The target is sporulation-specific cell division protein SsgB.

Target sequence: MNTTVSCELHLRLVVSSESSLPVPAGLRYDTADPYAVHATFHTGAEETVEWVFARDLLAEGLHRPTGTGDVRVWPSRSHGQGVVCIALSSPEGEALLEAPARALESFLKRTDAAVPPGTEHRHFDLDQELSHILAES

Starting antibody Fv, with each chain numbered sequentially: VH: QVQLVQSGAEVKKPGASVKVSCKASGYNSKDSNINWVRQATGQGLEWMGWILPSSGSTGYAQKFQGRVTMTRNTSISTAYMELSSLRSEDTAVYYCARLTISLFGKHRLYWGQGTTVTVSS VL: QSVLTQPPSVSAAPGQKVTISCSGSSSNIGRFSVSWYQQLPGTAPKLLIYDDNKRPSGIPDRFSGSKSGTSATLGITGLQTGDEADYYCGTLDPTGIFYLVFGGGTKLTVL

The two are predicted to dock like this:
């Protein structure tokens, strides 16, 4: 059965070595899209920013630097607290975010319980079969 | 569209405190970073700090650290700025302003109507 | 002690054009977008330009903004007597103790 694992948290948008801003964010994992974590960043009024991360990228980034291209993730510390740094690149520029490491780890453990790593293909194939069935009607 | 409506003018004596309210109406008001900026007569704009109502997190300008407290009540979409140990030089118009910011350095700031605070003996 | 430098005043006749400069640094204007605010006498500042050159709904196209390096410029064409106001630039500057920084303001007089 398809389920959704979600988490609300506040990230820190790093603007200098001395300053950061809180950014409310939601993480969402749907078992029907088992390789991906969807992040929604709330930056104000009606504007939202959405990014999609590979689940293993985030999981690996809890423990060591990982990622290439537009997304890099690594563990760090901020004000004595464990964080995960997420560097994003886009045509608009570069952004550096800090996520609470314990909150991200807790969320990923919940996704692992829903779809154990290494079993994702079972859920992905189901979506393809369903889409095929609907297209034949 | 978020609109900001502030509480009315205040007259205070030196040593007192003042608490100004800022009611945000419209979409996603709890996720709007609310900044406080003041302006003495004939002077420029002076940033005091911000609050994010959804979390209650704050950041204060160093000049006001220890004298300013920013709070909120999300059920009525209202942010508050309290300034204590008032002095005559705190006489100013106090604005709340809604800040939006992108991940990549863009921002917008929309202002409330202002609250005049007069500190006199 | 403004981080951003603006001329204290500018003036021109109705129908003419003015520009207002805003000079900053690599830590502020060089990294972050610039906004401009109009403050009519006795009123709150109003957002006039955001993201260097964009206008909110309701702001006429005779107001324009631009940015080059560490400087920004507000342009106003077709001046009207109702444009007499103080104009402030603003941006983010995470250095020091301030997060939002503003220019000292420019008083526009329409002759």
């Amino acid at each position: 059965m398809n389920t959704t694992v979600s988490c609300e948290l506040h990230l820190r948008l790093v603007v200098s070595s001395e300053s950061s801003l809180p950014v409310p964010a939601g993480l969402r994992y749907d078992t029907a899209d088992p390789y991906a974590v969807h992040a929604t960043f709330h930056t104000g009024a009606e504007e939202t920013v959405e990014w999609v991360f590979a689940r293993d990228l985030l999981a690996e980034g809890l423990h060591r630097p990982t990622g290439t291209g537009d997304v890099r993730v690594w563990p760090s510390r901020s004000h004595g607290q464990g964080v995960v740094c997420i560097a994003l690149s886009s045509p608009e520029g570069e952004a550096l975010l800090e996520a609470p490491a314990r909150a991200l780890e807790s969320f990923l453990k919940r996704t692992d319980a829903a779809v154990p790593p290494g079993t994702e293909h079972r859920h992905f194939d189901l979506d393809q079969e369903l889409s095929h069935i609907l297209a034949e009607s | 569209q978020v609109q900001l409506v502030q509480s009315g003018a205040e007259v205070k004596k030196p040593g007192a405190s003042v608490k100004v309210s800022c009611k945000a109406s419209g979409y996603n008001s709890k996720d709007s970073n609310i900044n406080w900026v003041r302006q003495a007569t004939g002077q420029g704009l002076e940033w005091m700090g911000w609050i994010l109502p959804s979390s209650g997190s704050t950041g204060y300008a160093q000049k006001f650290q220890g004298r300013v407290t920013m709070t909120r009540n999300t059920s009525i979409s209202t942010a508050y700025m309290e300034l204590s140990s008032l002095r005559s030089e705190d006489t100013a118009v106090y604005y709340c302003a809604r800040l939006t910011i992108s991940l990549f350095g863009k921002h917008r700031l929309y202002w409330g109507q202002g609250t005049t605070v007069t500190v006199s003996s | 002690q403004s981080v951003l430098t603006q001329p204290p005043s500018v003036s021109a006749a109705p129908g003419q054009k003015v520009t207002i400069s805003c000079s900053g640094s690599s830590s502020n204007i060089g990294r972050f977008s610039v906004s401009w605010y109009q403050q009519l006498p006795g009123t709150a500042p109003k957002l006039l330009i955001y993201d260097d050159n964009k206008r909110p709904s309701g702001i006429p196209d005779r107001f324009s903004g631009s940015k080059s390096g560490t400087s920004a410029t507000l342009g106003i064409t077709g001046l009207q007597t109702g444009d007499e106001a103080d104009y402030y630039c603003g941006t983010l500057d995470p250095t020091g103790i301030f997060y939002l920084v503003f220019g000292g303001g420019t008083k526009l007089t329409v002759l």

All structures and binding outcomes described here were computed, and none was measured.

## Candidate 1

Two heavy-chain mutations, S to T at position 57 and F to Y at position 104, gave a far poorer predicted binder than the starting design, which remained the baseline. S57 had made no stable contact, while F104 had rested against target S90 and E92 through A95. The model could not place the mutant reliably, so the contacts did not reveal which mutation was responsible.

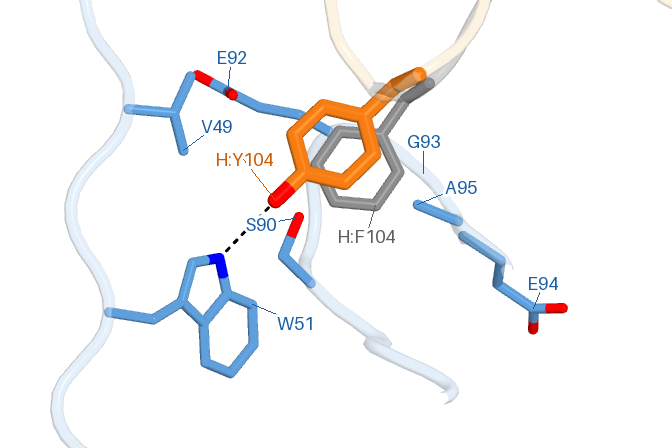
Heavy-chain F to Y at position 104 is shown near target S90 and E92 through A95, with the old side chain gray, the new one orange and target residues blue. Dashes in these pictures mark polar contacts in a single prediction; the discussion ignores those that don't recur across predictions.

## Candidate 2

With S to E at heavy-chain position 57, the modelled interface improved greatly. Where serine had lacked a steady partner, glutamate formed a salt bridge with target R12 and lay against target P22. Its greater reach and negative charge probably suited the positive arginine. This became the baseline.

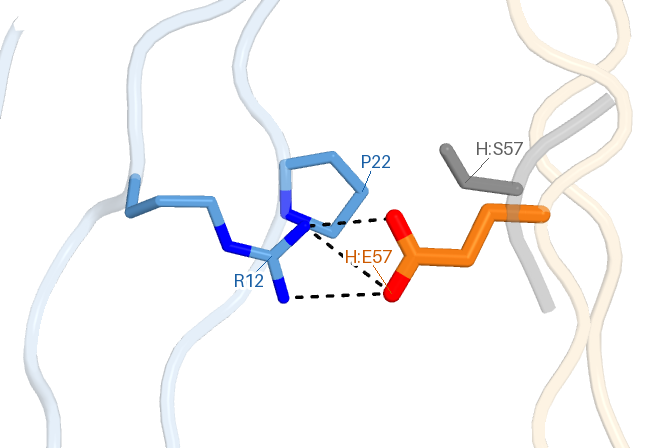
Heavy-chain S to E at position 57 is shown with target R12 and P22.

## Candidate 3

Changing R to L at light-chain position 31 reduced predicted binding. Arginine had touched target V15 and hydrogen-bonded to its backbone. Leucine, shorter and without a side-chain donor, made no lasting contact, which likely explained the loss. Arginine was kept.

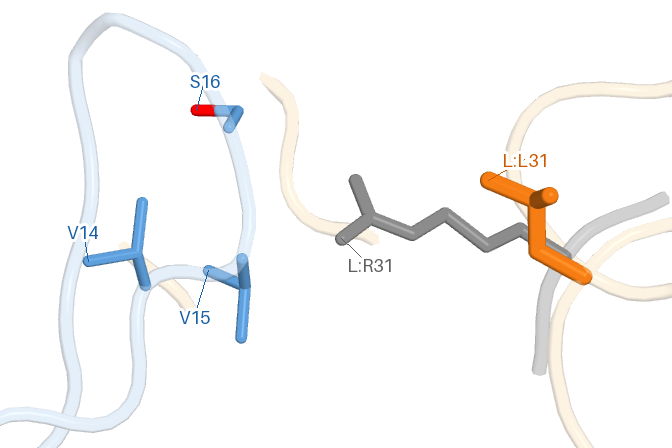
Light-chain R to L at position 31 is shown with target V14, V15 and S16.

## Candidate 4

The mutation E to H at heavy-chain position 57 was strongly disfavored by the calculation. Glutamate had engaged target R12 and P22, whereas the mutant yielded no dependable bound structure. Histidine, lacking a negative charge, presumably could not replace the salt bridge. Glutamate stayed.

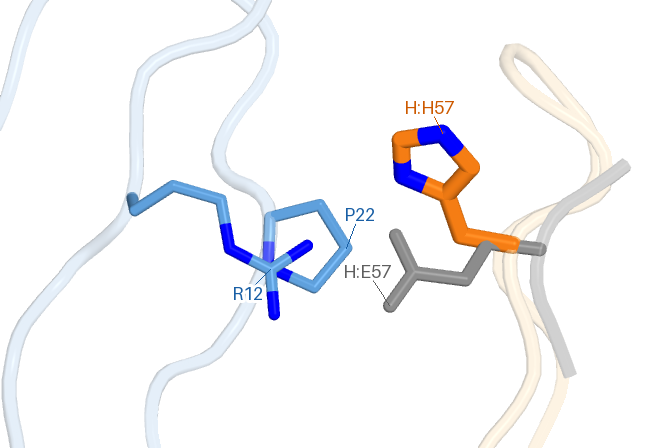
Heavy-chain E to H at position 57 is shown with target R12 and P22.

## Candidate 5

A candidate carrying R to F at light-chain position 31 ranked far worse and was dropped. The ring only grazed target V15 and could not reproduce arginine's hydrogen bond to the backbone. Elsewhere, heavy-chain D31 lost target P24 and light-chain P94 lost target S16, although heavy-chain I101 gained a backbone hydrogen bond to target T43. Together with the leucine result, this suggested that hydrophobic bulk was no substitute for a long hydrogen-bond donor.

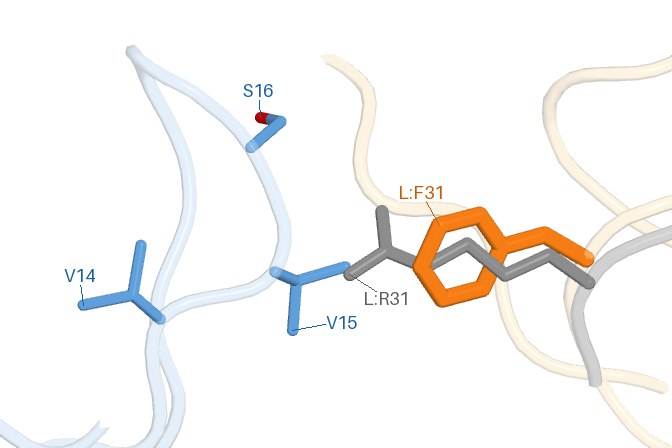
Light-chain R to F at position 31 is shown with target V14, V15 and S16.

## Candidate 6

When the heavy chain received S to D at position 54 and F to L at position 104, predicted binding was sharply reduced. S54 had hydrogen-bonded to target H10, and F104 had covered target S90 and E92 through A95. Disturbing either interaction could have been costly, but the mutant's placement was too uncertain to tell. Neither mutation was kept.

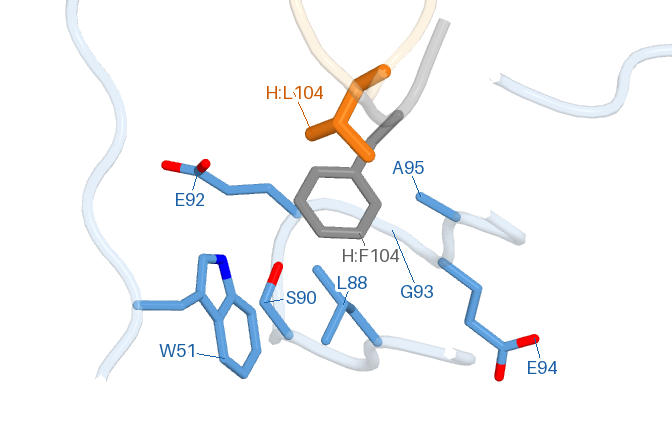
Heavy-chain F to L at position 104 is shown with target S90 and E92 through A95.

## Candidate 7

Pairing L to Q at heavy-chain position 52 with L to V at heavy-chain position 103 produced a poorer predicted binder, leaving the baseline in place. Q52 retained the contacts with target P22 and P24, and V103 retained target F41 while adding A95. Heavy-chain D31 lost target P24. These modest shifts explained little, though a polar amide against prolines or a shorter hydrophobic side chain might have fitted less well.

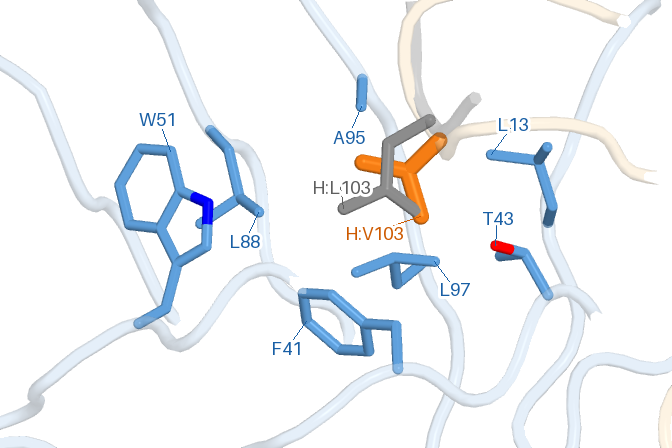
Heavy-chain L to V at position 103 is shown with target F41, A95 and L97.

## Candidate 8

The combination of S to T at heavy-chain position 102 and R to L at light-chain position 31 ranked worse and was set aside. Serine had brushed target L13, and threonine brushed both L13 and T43. Heavy-chain I101 gained a backbone hydrogen bond to target T43, but light-chain L31 again lost arginine's hold on target V15. Since the leucine had been unfavorable alone, it was the likelier cause.

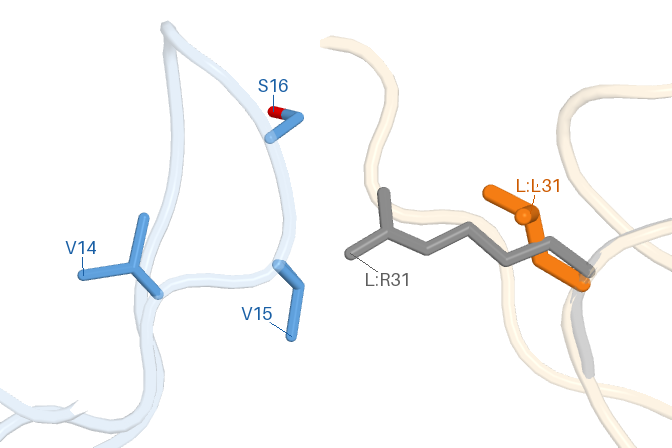
Light-chain R to L at position 31 is shown beside target V14 through S16.

## Candidate 9

After F to S at heavy-chain position 104 and I to T at light-chain position 97, the modelled interface deteriorated. The ring's broad contact with target S90 and E92 through A95 dwindled to glancing contact with E92 through E94. Light-chain T97 just reached target S19, whereas isoleucine had had no regular partner. Lost aromatic surface was a plausible cause, although the mutations were not separated. The baseline stood.

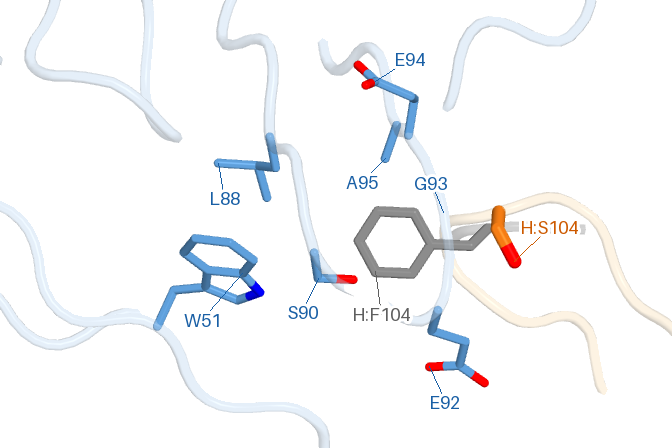
Heavy-chain F to S at position 104 is shown with target S90 and E92 through A95.

## Candidate 10

Two heavy-chain mutations, D to Y at position 31 and N to F at position 33, improved predicted binding. Y31 met target P24 and H42, as aspartate had. F33 settled against target L21 and P22, where asparagine had made no stable contact, while heavy-chain I101 lost its contact with L21. Aromatic rings offer broad faces to proline, leucine and histidine, so either mutation might have helped. Both entered the baseline.

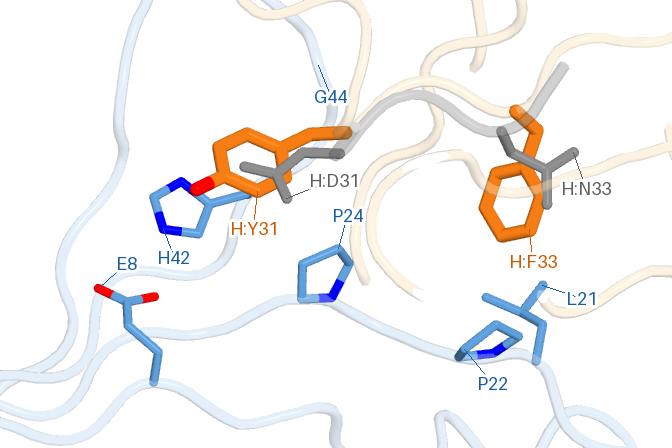
Heavy-chain D to Y at position 31 and N to F at position 33 are shown with target L21, P22, P24 and H42.

## Candidate 11

With L to G at position 52 and L to E at position 103, both in the heavy chain, the modelled interface deteriorated severely. Glycine gave up target P22 and P24. L103 had nestled against hydrophobic target V23, F41 and L97, but E103 met target V49 and approached the like charge of target E92. Heavy-chain P53 took over the proline contacts, while heavy-chain S54 and S55 lost target H10. Lost nonpolar contact and charge repulsion could both have contributed, and the pair was discarded.

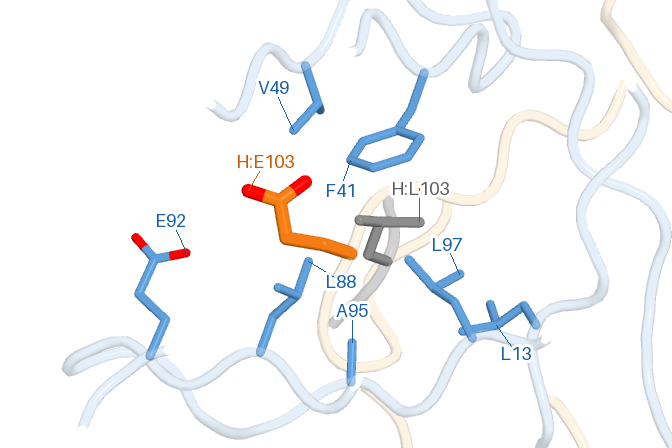
Heavy-chain L to E at position 103 is shown with target F41, V49, E92 and L97.

## Candidate 12

Mutating F to W at heavy-chain position 104 left predicted binding essentially unchanged. Tryptophan preserved phenylalanine's contacts, reached target W51 and L88, and hydrogen-bonded to target E92. Light-chain F32 also gained contact with target V15. The additions brought no clear advantage, perhaps because phenylalanine already covered the useful surface, and it stayed in the baseline.

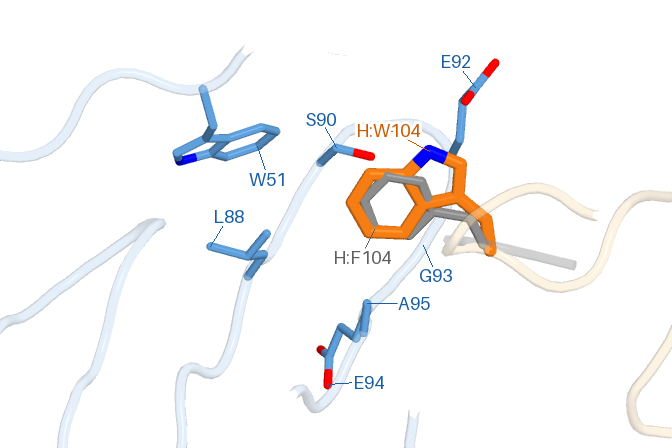
Heavy-chain F to W at position 104 is shown with target W51, L88, S90 and E92 through A95.

## Candidate 13

The mutation F to V at light-chain position 98 was favored by the calculation and carried forward. Both side chains contacted target V15 and L21, and light-chain F32 now met V15 too. A compact residue may have let the surrounding loops fit more comfortably, though the contacts alone did not establish why.

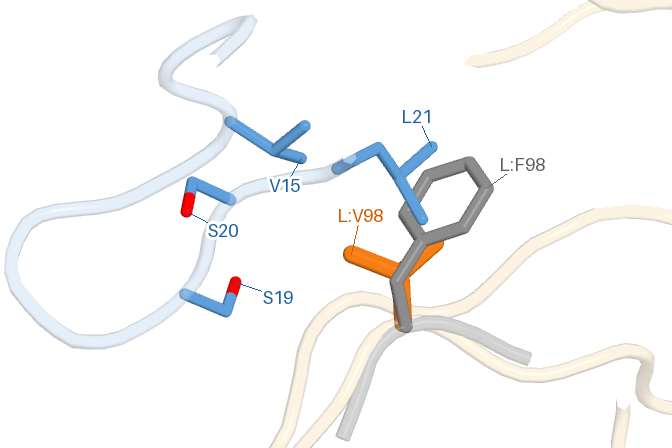
Light-chain F to V at position 98 is shown with target V15, S19, S20 and L21.

## Candidate 14

Combining F to Q at heavy-chain position 33 with V to I at light-chain position 98 gave a poorer predicted binder. Glutamine merely skimmed target L21 and P22, which the ring had covered. Isoleucine kept target V15 and L21 and added S19, and heavy-chain T100 gained target A45. Losing the ring or enlarging the light-chain residue could each have been responsible. Neither mutation was retained.

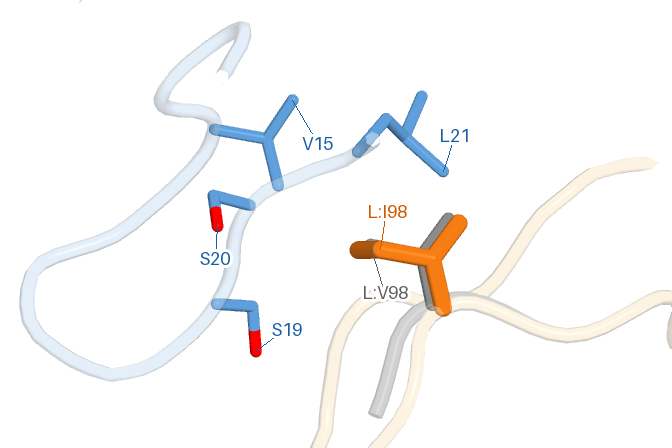
Light-chain V to I at position 98 is shown with target V15, S19, S20 and L21.

## Candidate 15

A candidate with S to F at heavy-chain position 54 ranked about level with the baseline. Serine's hydrogen bond to target H10 gave way to ring contacts with H10 and P24. Elsewhere in the heavy chain, T100 gained target A45, S55 lost target H10 and L103 lost target V23. Gains and losses apparently balanced, and serine was kept.

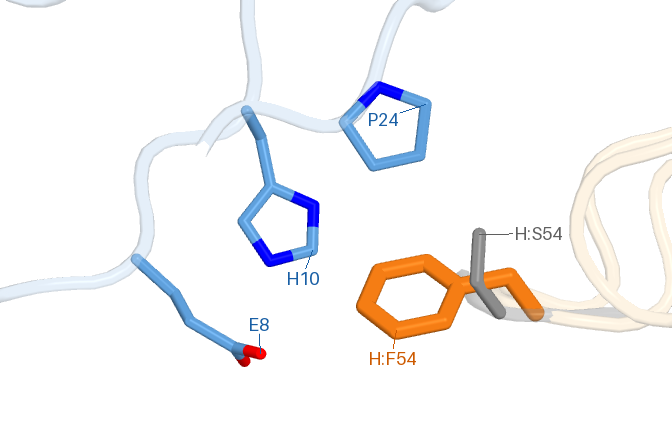
Heavy-chain S to F at position 54 is shown with target E8, H10 and P24.

## Candidate 16

Changing S to N at heavy-chain position 55 made little difference to predicted binding. Both small polar residues lay against target H10, consistent with an even exchange. The baseline kept serine.

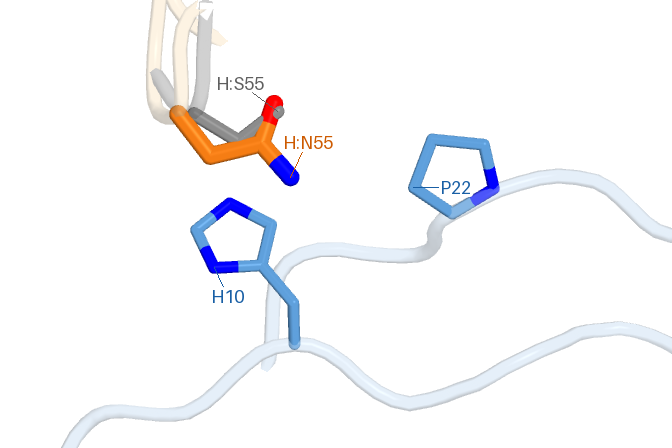
Heavy-chain S to N at position 55 is shown with target H10 and P22.

## Candidate 17

The mutation P to N at light-chain position 94 was neither favored nor disfavored by the calculation. Asparagine maintained the contact with target V15 and the backbone hydrogen bond to target S19. It lost target S16 but added a hydrogen bond to the V15 backbone, which may have compensated. Proline remained.

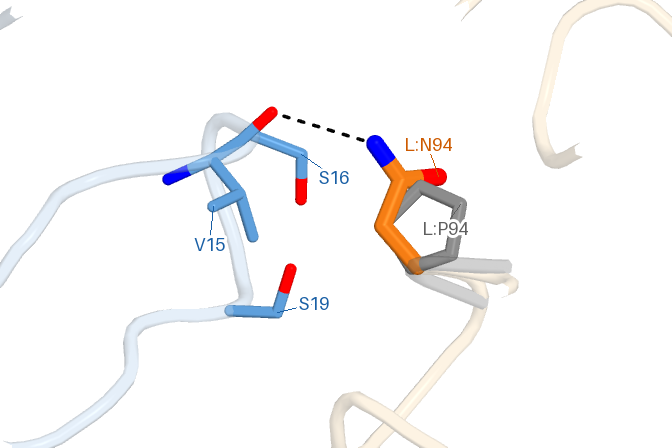
Light-chain P to N at position 94 is shown with target V15, S16 and S19.

## The resulting design

Candidate 13 was the best overall and a far better predicted binder than the start. It carried heavy-chain D to Y at position 31, N to F at position 33 and S to E at position 57, plus light-chain F to V at position 98.

Final sequence: VH: QVQLVQSGAEVKKPGASVKVSCKASGYNSKYSFINWVRQATGQGLEWMGWILPSSGETGYAQKFQGRVTMTRNTSISTAYMELSSLRSEDTAVYYCARLTISLFGKHRLYWGQGTTVTVSS VL: QSVLTQPPSVSAAPGQKVTISCSGSSSNIGRFSVSWYQQLPGTAPKLLIYDDNKRPSGIPDRFSGSKSGTSATLGITGLQTGDEADYYCGTLDPTGIVYLVFGGGTKLTVL

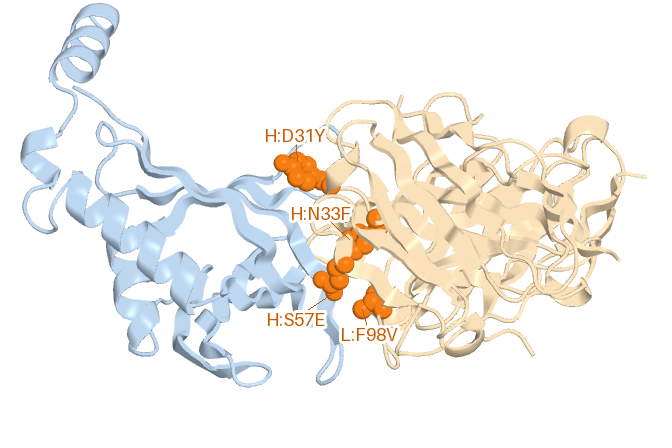
The final complex is shown with the target pale blue, the binder pale orange and the side chains that differ from the start as orange spheres.

In this confidently modelled complex, the antibody lay mostly against the target's strands. The predictions favored glutamate at heavy-chain position 57, opposite target R12, and a long hydrogen-bond donor, arginine, at light-chain position 31, beside the target V15 backbone.

Elsewhere they mainly favored nonpolar surface. In the heavy chain, this meant the aromatic pair Y31 and F33, together with L52, over target L21, P22, P24 and H42. It also meant leucine at position 103 against target V23, F41 and L97, and phenylalanine or tryptophan at position 104 over target S90 and E92 through A95. These preferences rested largely on paired mutations. At light-chain position 98, compact valine was preferred to phenylalanine against target V15 and L21. Heavy-chain positions 54 and 55 and light-chain position 94 each tolerated a single substitution without benefit.

The calculations argued against giving up the salt bridge or replacing light-chain R31 with a hydrophobic residue. More tentatively, they disfavored shrinking the heavy chain's nonpolar contact residues, making them polar, or placing a negative charge near target E92.